# Designing an antibody Fv against the HTH-type transcriptional regulator SarZ

Target, SarZ from Bacilli: MPNFKDNQPIPLDDHLCFSLYATSRAIQKLYHGGLSECKLTYPQYLVLVALYEHQELTVKKLGALLSLDSGTLTPLLKRLENEGLLTRNRSKSDERVVNVHLTDAGVAKREEANNLPEILVEKSGLSEAEWNQLENLSNKLYENISK

Starting Fv, numbered sequentially along each chain: VH: DVQLQESGPSLVKPSQTLSLTCSVTGDSGGIGKLSWIRKFPGNRLEYMGYVLYGVMTYYNPSLKSRISITRDTSKNQYYLDLNSVTTEDTATYYCANKRLKYWGQGTLVTVSA VL: DIVLTQSPATLSVTPGNSVSLSCRASQSISTDVHWYQQKSHESPRLLIKYTENLVSGIPSRFRGRGRGTRFRLSINSVETEDFGMYFCQQSLELPLTFGGGTKLEIK

In silico complex, binder last:
Amino acid sequence: MPNFKDNQPIPLDDHLCFSLYATSRAIQKLYHGGLSECKLTYPQYLVLVALYEHQELTVKKLGALLSLDSGTLTPLLKRLENEGLLTRNRSKSDERVVNVHLTDAGVAKREEANNLPEILVEKSGLSEAEWNQLENLSNKLYENISK
Amino acid sequence: DVQLQESGPSLVKPSQTLSLTCSVTGDSGGIGKLSWIRKFPGNRLEYMGYVLYGVMTYYNPSLKSRISITRDTSKNQYYLDLNSVTTEDTATYYCANKRLKYWGQGTLVTVSA
Amino acid sequence: DIVLTQSPATLSVTPGNSVSLSCRASQSISTDVHWYQQKSHESPRLLIKYTENLVSGIPSRFRGRGRGTRFRLSINSVETEDFGMYFCQQSLELPLTFGGGTKLEIK
């Protein structure tokens, strides 16, 4: 373990965690720009991606997949429903369960939207070797600290 | 979960091109990195290469002049082409996802006159 | 390329006993080794990531350890479904490379 007993704070530029945080924010900003022409926010895009893949999900399961609580997810779904991109239906067997699925317009919207990961590959400036190193190190760090 | 399935001919003549398809279904898988791996008689595994989103490729240097890995942008399908095959290319061919967690069933390709 | 050498080539064991399989790398690969099981006519099954991280759904009798150039996969109290081939794989550098395998068979 490094010894930090010099009574000196570690400068922000030396924080790996801040570098990762700043990079994540830069990626999200890049993605927002890529979504502006199709008039989606990033969370709305993710909802479309998930429902396109799974056809129908409960609100609870969709929230778990996207790591969003109901307070964030419900207004998001209402807006997408008002735009005609999805519908929400209560389950006949348990009215606390709400099912969500894409309309035909929602399906078309997902198919027109950019694949955000491709934008990152194109803009990253990383070689194939560098991309693989970053991917491997990121996954390794995640697997080790998430135990 | 991701489901992967290889398809293509089981017999190829020497000097021809071996062409295989990997079809990807299920979860959100199949978008992103798709790898090809082959297993020779005698259980030696060889990583052949990958395609990432159809825009970035890696090919094992041992195969670089003969291999092409591509994606059909209109389908969730990926292709392996291996040119100028010899009997030494006889193997079971697998496609697999980016971290090699999900593998196809494998398809045996025999190269024989 | 990084060469992975597995030993022994074949390991015979009576169910209920414990075994340990070795994987040696030609150069340091830190902890970047992964372990697979492959039974006859099946695709490889990922067991362990980054030396010791057990994949969800894999029994806890499987355990990995090691660092640098020497790695081991242990199976405590081998069960009949554990017989088959075992491969190590490194992810430090491209091309990804695999060991030659260890066949675990009934004694």

All structures and changes in binding described here were computed, not measured.

## Variant 1

VH Met56Lys and VL Asp32Tyr greatly reduced predicted binding, and no reliable complex was modelled. In the parent, VH Met56 in CDR-H2 lay against SarZ Val121, Glu128 and Trp131, while VL Asp32 in CDR-L1 formed a salt bridge with SarZ Lys140 and a hydrogen bond with Asn136. Placing a charge against a largely hydrophobic patch and removing one from an ion pair could each have been costly.

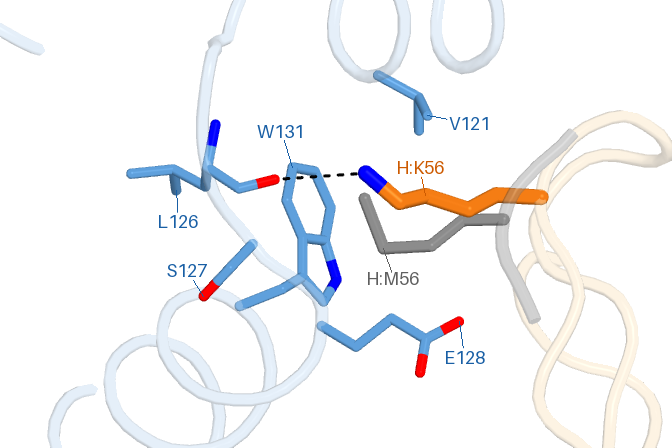
VH Met56Lys near SarZ Val121, Glu128 and Trp131, with the old side chain gray, the new one orange and target residues blue. In every panel, a dashed line is a polar contact in that particular model; the description keeps to bonds found in a majority of the models.

## Variant 2

With VH Leu52Pro and Tyr53Gly and VL Thr31Val and Leu92Ile, predicted binding fell sharply, and the pose became uncertain. The original VH pair in CDR-H2 had covered SarZ Pro117, Glu118, Val121 and Trp131. Proline and glycine offer less surface and may have reshaped the loop. Valine also lacked the hydroxyl with which VL Thr31 could bond to SarZ Lys140, whereas VL Leu92 had made little contact.

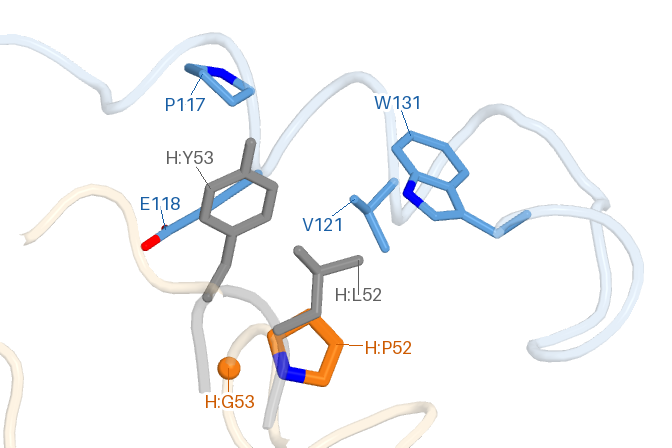
VH Leu52Pro and Tyr53Gly, overlaid on the parent's pose beside SarZ Pro117, Val121 and Trp131.

## Variant 3

Combining VH Tyr53Ser and Val55Ile with VL Asp32Gly and Lys49Arg reduced predicted binding severely. Without a dependable model, the cause could only be inferred. VH Val55, against SarZ Val121, and framework VL Lys49, paired with SarZ Glu143, changed conservatively. The likelier liabilities were losing the VH ring over SarZ Pro117 and the VL carboxylate at SarZ Lys140.

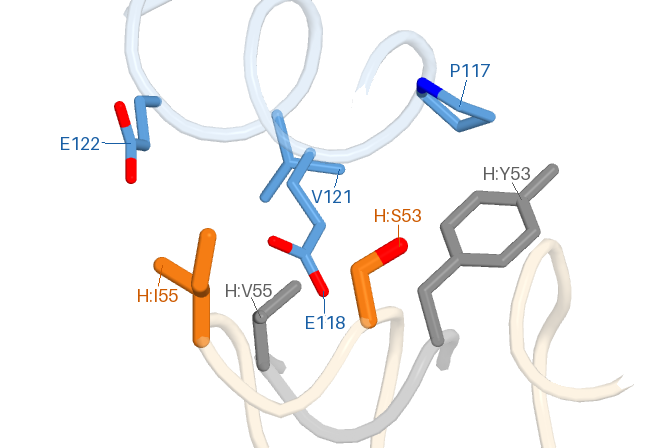
VH Tyr53Ser and Val55Ile with SarZ Pro117, Glu118, Val121 and Glu122.

## Variant 4

VH Tyr53Ile with VL Tyr50Leu, Ser91Ala and Leu92Phe gave much weaker predicted binding and no trustworthy pose. VL Tyr50 in CDR-L2 had stretched along SarZ Asn136, Asn139, Lys140 and Glu143, hydrogen-bonding to both asparagines. VL Ser91 in CDR-L3 had also bonded to SarZ Asn136. Nonpolar replacements could not supply those side-chain bonds, although the missing VH ring may have mattered too.

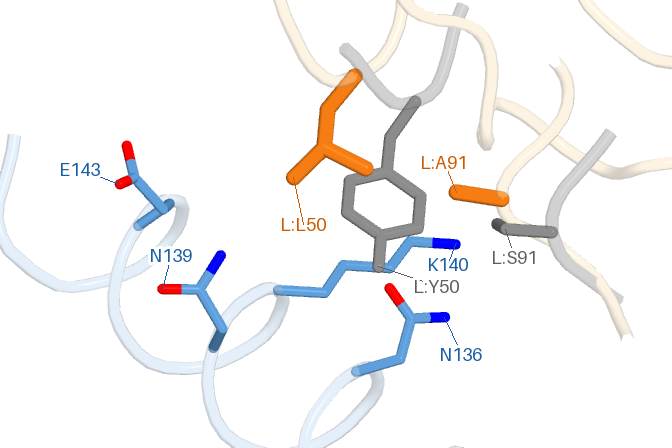
VL Tyr50Leu and Ser91Ala with SarZ Asn136, Asn139, Lys140 and Glu143.

## Variant 5

After VH Tyr58Val and VL Tyr50Met, predicted binding was greatly reduced, with no convincing placement of the Fv. VH Tyr58 in CDR-H2 had rested on SarZ Glu128, which the shorter valine might not reach. Methionine offered neither the flat face nor the hydroxyl that VL Tyr50 had presented to the SarZ helix around Asn136.

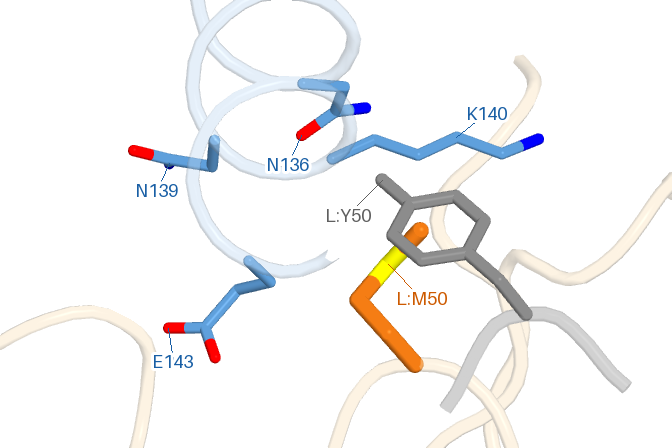
VL Tyr50Met beside SarZ Asn136, Asn139, Lys140 and Glu143.

## Variant 6

VH Ser28Ile and Lys98Tyr left predicted binding essentially unchanged. In CDR-H1, Ser28 had made a backbone hydrogen bond to SarZ Glu53; isoleucine instead leaned on Glu53 and made a backbone bond to His54. In CDR-H3, tyrosine reached SarZ Glu135, where lysine had had no stable partner. The added packing brought no net benefit, so the starting design remained the parent.

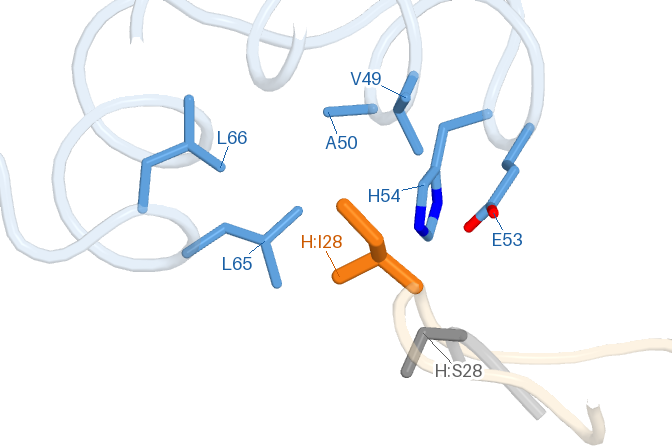
VH Ser28Ile near SarZ Glu53 and His54, with the parent overlaid on the variant's pose.

## Variant 7

VH Tyr53Phe together with VL Asp32Lys, Tyr50Asn and Ser91Asp caused a large reduction in predicted binding and left the pose unresolved. The VH mutation kept its ring, but the VL mutations altered the side chains bonded to SarZ Asn136. Lysine at VL 32 would also face SarZ Lys140, plausibly turning attraction into repulsion.

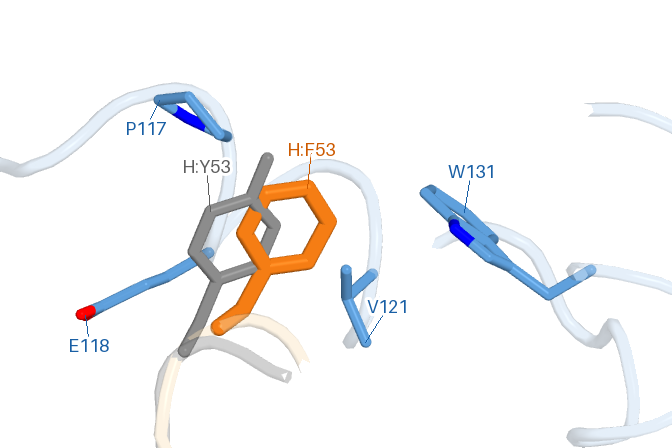
VH Tyr53Phe, overlaid on the parent's pose near SarZ Pro117, Glu118 and Val121.

## Variant 8

The pair VH Leu52Phe and VL Tyr50Trp reduced predicted binding, and the modelled pose was unreliable. Both mutations enlarged a contact residue. Phenylalanine may have crowded SarZ Val121 and Trp131, while tryptophan, though aromatic, may have been unable to reproduce tyrosine's hydrogen bonds to SarZ Asn136 and Asn139.

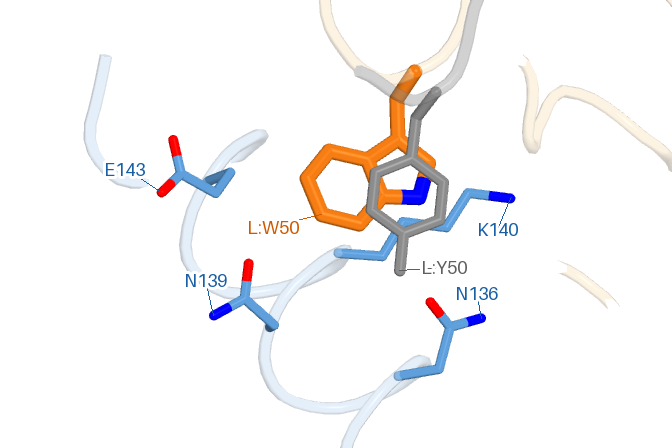
VL Tyr50Trp beside SarZ Asn136, Asn139, Lys140 and Glu143.

## Variant 9

With VH Tyr53Phe, Val55Ile and Lys98Ser and VL Asn53Tyr, predicted binding improved. VH Phe53 kept the packing on SarZ Pro117, Glu118 and Val121, so the hydroxyl appeared dispensable. VH Ile55 extended beyond SarZ Val121 to Glu118 and Glu122, while VH Ser98 made no lasting contact. In CDR-L2, VL Tyr53 retained asparagine's hydrogen bond to SarZ Asn144, gave up the one to Lys147, and lay against Glu143 and Lys147.

Elsewhere, hydrogen bonds formed from the VH Asp27 backbone to SarZ Gln55 and from VH Tyr50 to the SarZ Glu128 backbone. Those from VL Thr31 to SarZ Lys140 and from VL Tyr50 to SarZ Asn139 disappeared. Broader packing may explain the gain, though no mutation was isolated. This variant became the parent.

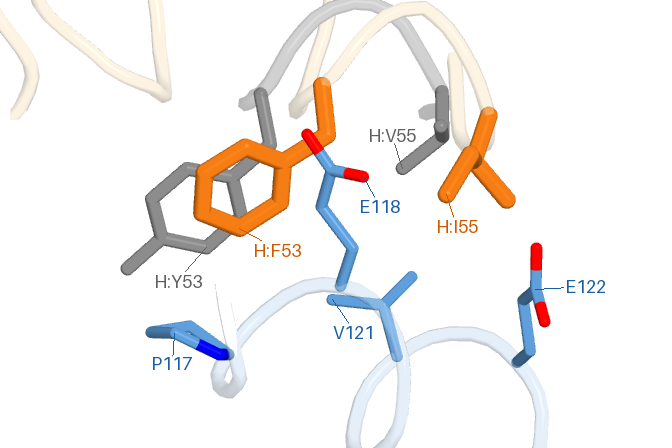
VH Tyr53Phe and Val55Ile with SarZ Pro117, Glu118, Val121 and Glu122.

## Variant 10

VH Ser28Glu and Leu52Met lowered predicted binding. Glutamate lost serine's packing and hydrogen bond at SarZ Glu53, perhaps through charge repulsion, and only grazed SarZ Tyr52. Methionine kept leucine's contacts with SarZ Val121 and Trp131. The recently gained bonds to SarZ Gln55 and Glu128 also vanished, as did a VL Ser91 backbone bond to SarZ Asn136.

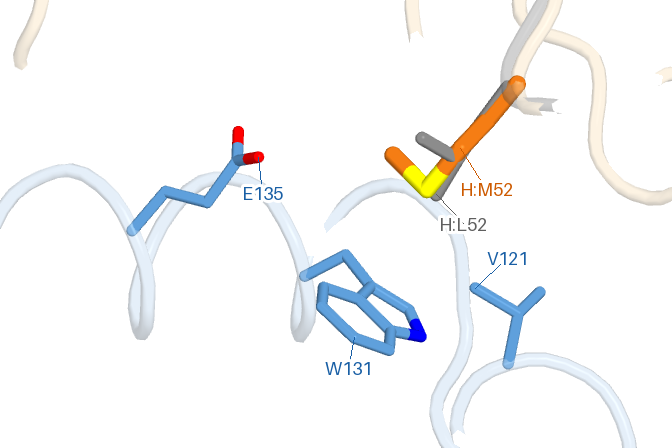
VH Leu52Met near SarZ Val121, Trp131 and Glu135.

## Variant 11

After VH Ser28Tyr and VL Tyr53Leu, predicted binding was reduced. VH Tyr28 touched SarZ Glu53 without serine's hydrogen bond. VL Leu53 still met SarZ Glu143 but lost Asn144 and Lys147, as might be expected of a shorter, nonpolar side chain. VL Thr31 and Tyr50 regained their earlier bonds, apparently too little compensation, since the bond to SarZ Gln55 and VL Tyr50's packing on SarZ Glu143 were also lost.

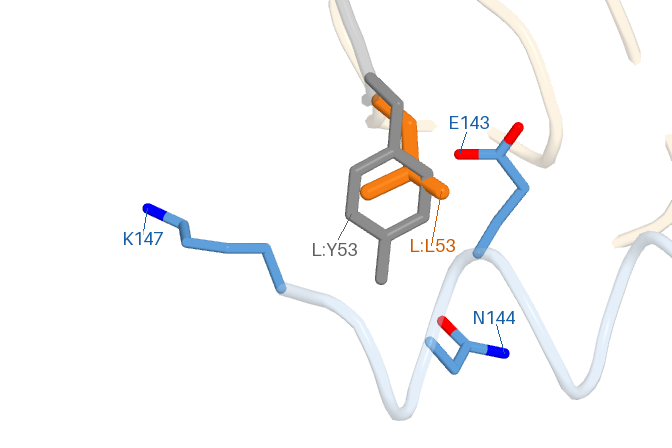
VL Tyr53Leu with SarZ Glu143, Asn144 and Lys147.

## Variant 12

VL Lys49Tyr, Tyr53Gln, Ser91Val and Leu94Gln reduced predicted binding greatly, and no credible complex emerged. The mutations removed the charge paired with SarZ Glu143, the ring beside Asn144, a hydroxyl at Asn136 and the CDR-L3 leucine resting on Asn132. The damage may have accumulated along this helix, but it could not be apportioned.

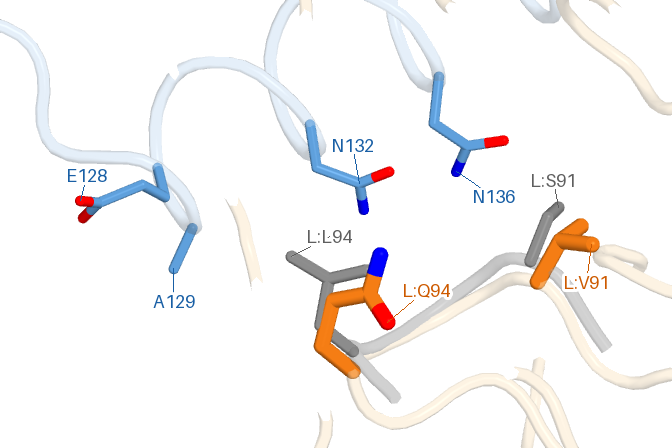
VL Ser91Val and Leu94Gln, overlaid on the parent's pose near SarZ Asn132 and Asn136.

## Variant 13

With VH Lys33Met and VL Tyr50Leu, predicted binding dropped steeply and the pose was indeterminate. Neutral methionine could not maintain the salt bridge from CDR-H1 to SarZ Glu135, nor could leucine replace tyrosine's bonds to SarZ Asn136. Every replacement of VL Tyr50 had accompanied a loss, though always alongside other mutations.

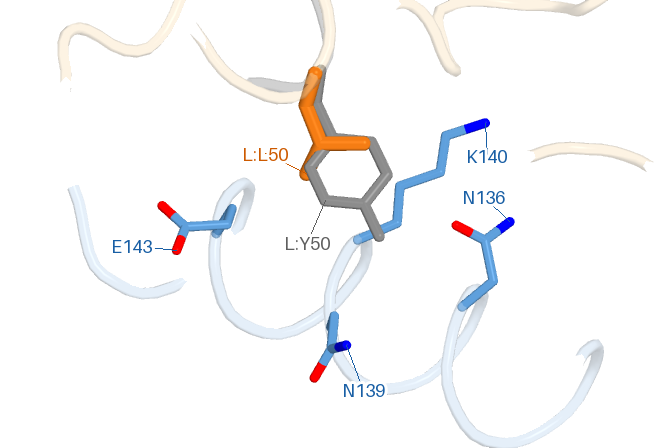
VL Tyr50Leu, overlaid on the parent's pose beside SarZ Asn136, Asn139, Lys140 and Glu143.

## Variant 14

VH Asp27His with VL Lys49Arg, Tyr53Arg and Leu96Ser weakened predicted binding. VH His27 touched SarZ Glu53 and Gln55 but lacked the backbone bond to Gln55. VL Arg49 scarcely reached SarZ Glu143, which instead formed salt bridges with VL Arg53 and VH Arg99. VL Ser96 lost leucine's marginal contact with SarZ Asn132.

The new ion pairs apparently did not repay the loss of the VL Tyr53 contacts, the VH Tyr50 bond to SarZ Glu128, and the contacts of VH Arg99 and VL Tyr50 with SarZ Asn139.

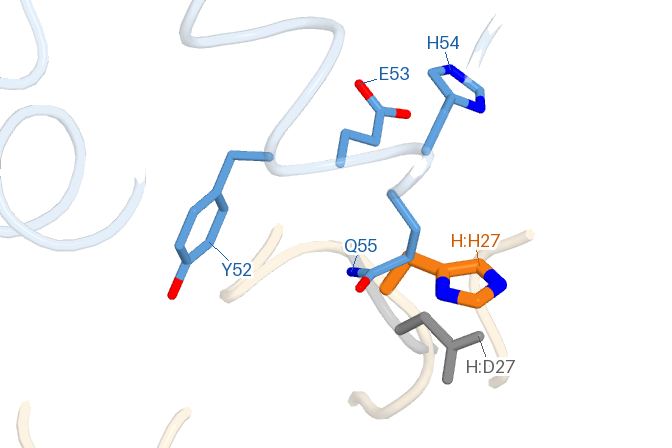
VH Asp27His near SarZ Tyr52, Glu53, His54 and Gln55.

## Variant 15

VH Asp27Ser and Thr57Ile improved predicted binding. Serine gave up aspartate's packing and backbone bond with SarZ Gln55, while isoleucine in CDR-H2, like threonine, only brushed SarZ Glu128. These contacts did not explain the gain, although removing a negative charge near SarZ Glu53 might have helped. Both mutations passed into the new parent.

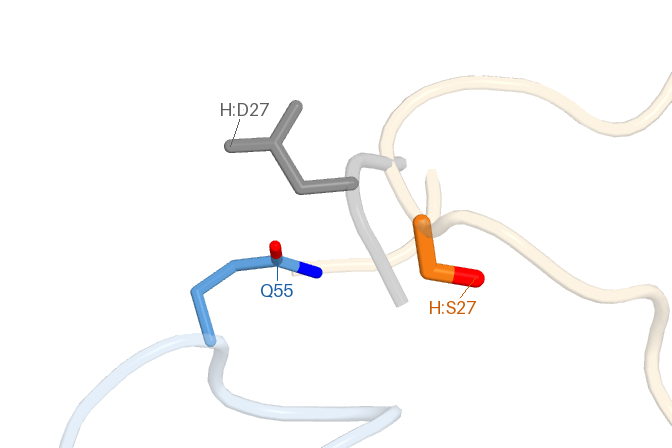
VH Asp27Ser beside SarZ Gln55.

## Variant 16

Adding VH Ser27Gln, Gly29Val and Met56Leu and VL Leu92Met improved predicted binding. In CDR-H1, Val29 packed against SarZ Tyr52 and Glu53, where glycine had hardly made contact. VH Leu56 preserved methionine's contacts with SarZ Val121, Ser127, Glu128 and Trp131, and VH Gln27 and VL Met92 touched the target only lightly. VH Tyr50 also settled against SarZ Glu128, and VL Leu94 against SarZ Ala129. The extra packing plausibly helped, and all four mutations were carried forward.

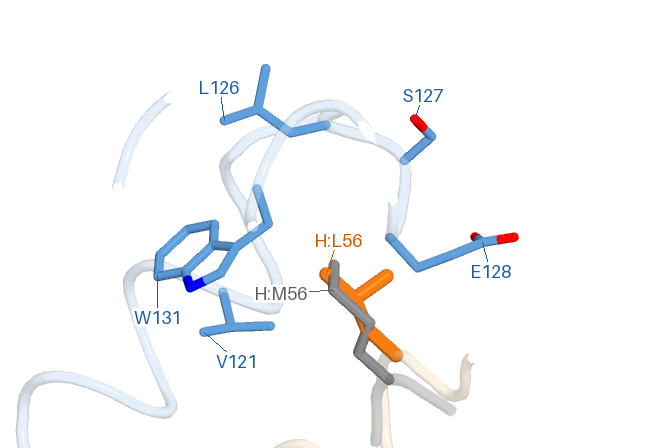
VH Met56Leu with SarZ Val121, Ser127, Glu128 and Trp131.

## Variant 17

VH Leu52Asn and Leu56Tyr with VL Ser30Asp and Tyr53Phe reduced predicted binding markedly. VH Tyr56 kept its packing and bonded to the SarZ Leu126 backbone, and VL Asp30 turned a hydrogen bond with SarZ Lys140 into a salt bridge. However, VH Asn52 lost SarZ Val121 and barely met Trp131, and VH Ile55 lost SarZ Val121 and Glu122. VL Phe53 packed on SarZ Glu143, Asn144 and Lys147 but could not hydrogen-bond to Asn144. Disruption around the hydrophobic patch probably outweighed the new polar contacts.

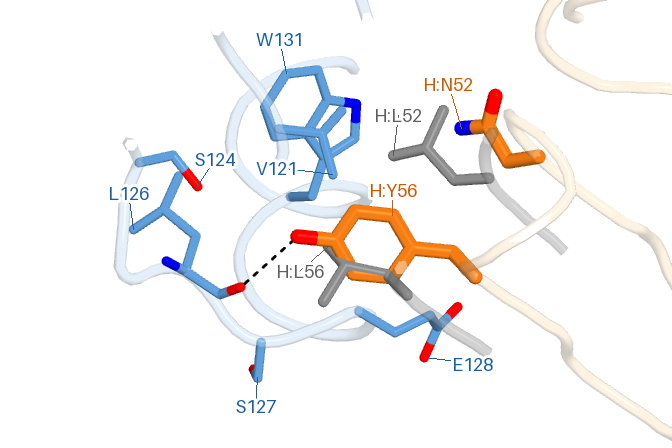
VH Leu52Asn and Leu56Tyr near SarZ Val121, Leu126 and Trp131.

## The resulting design

Variant 16 was the best overall, with a confidently modelled interface and predicted binding far better than at the start. It carried VH Asp27Gln, Gly29Val, Tyr53Phe, Val55Ile, Met56Leu, Thr57Ile and Lys98Ser, and VL Asn53Tyr and Leu92Met.

Final sequence: VH: DVQLQESGPSLVKPSQTLSLTCSVTGQSVGIGKLSWIRKFPGNRLEYMGYVLFGILIYYNPSLKSRISITRDTSKNQYYLDLNSVTTEDTATYYCANSRLKYWGQGTLVTVSA VL: DIVLTQSPATLSVTPGNSVSLSCRASQSISTDVHWYQQKSHESPRLLIKYTEYLVSGIPSRFRGRGRGTRFRLSINSVETEDFGMYFCQQSMELPLTFGGGTKLEIK

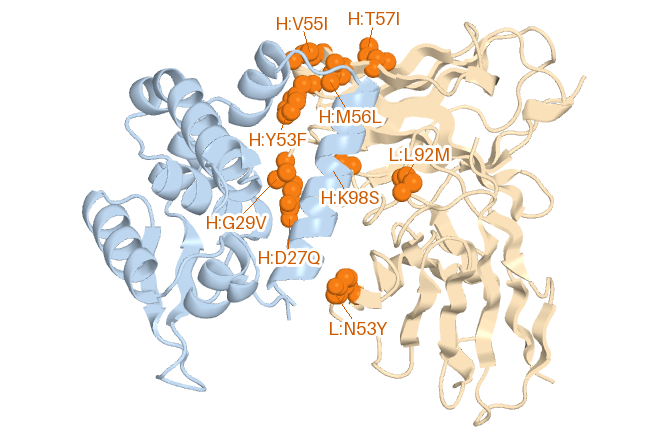
The final complex, with SarZ pale blue, the Fv pale orange and side chains that differ from the start as orange spheres.

## What the predictions favored against SarZ

Because mutations came in groups, these preferences remained inferences. Around SarZ Pro117, Val121 and Trp131, the predictions favored a hydrophobic CDR-H2: leucine at VH 52, an aromatic ring at 53, isoleucine at 55 and leucine or methionine at 56. Tyrosines at VH 50 and 58 covered SarZ Glu128, and valine at VH 29 added packing on SarZ Tyr52 and Glu53.

Along the SarZ helix from Glu135 to Asn144, they favored matched polar groups. VH Lys33, VL Asp32 and VL Lys49 paired with SarZ Glu135, Lys140 and Glu143, respectively. VL Tyr50 and Ser91 bonded to SarZ Asn136, and VL Tyr53 combined packing with a bond to SarZ Asn144.

They disfavored variants that replaced VL Tyr50, broke those charge pairs, or put small or strongly polar residues at VH 52 and 53. New salt bridges did not rescue predicted binding when established packing was lost.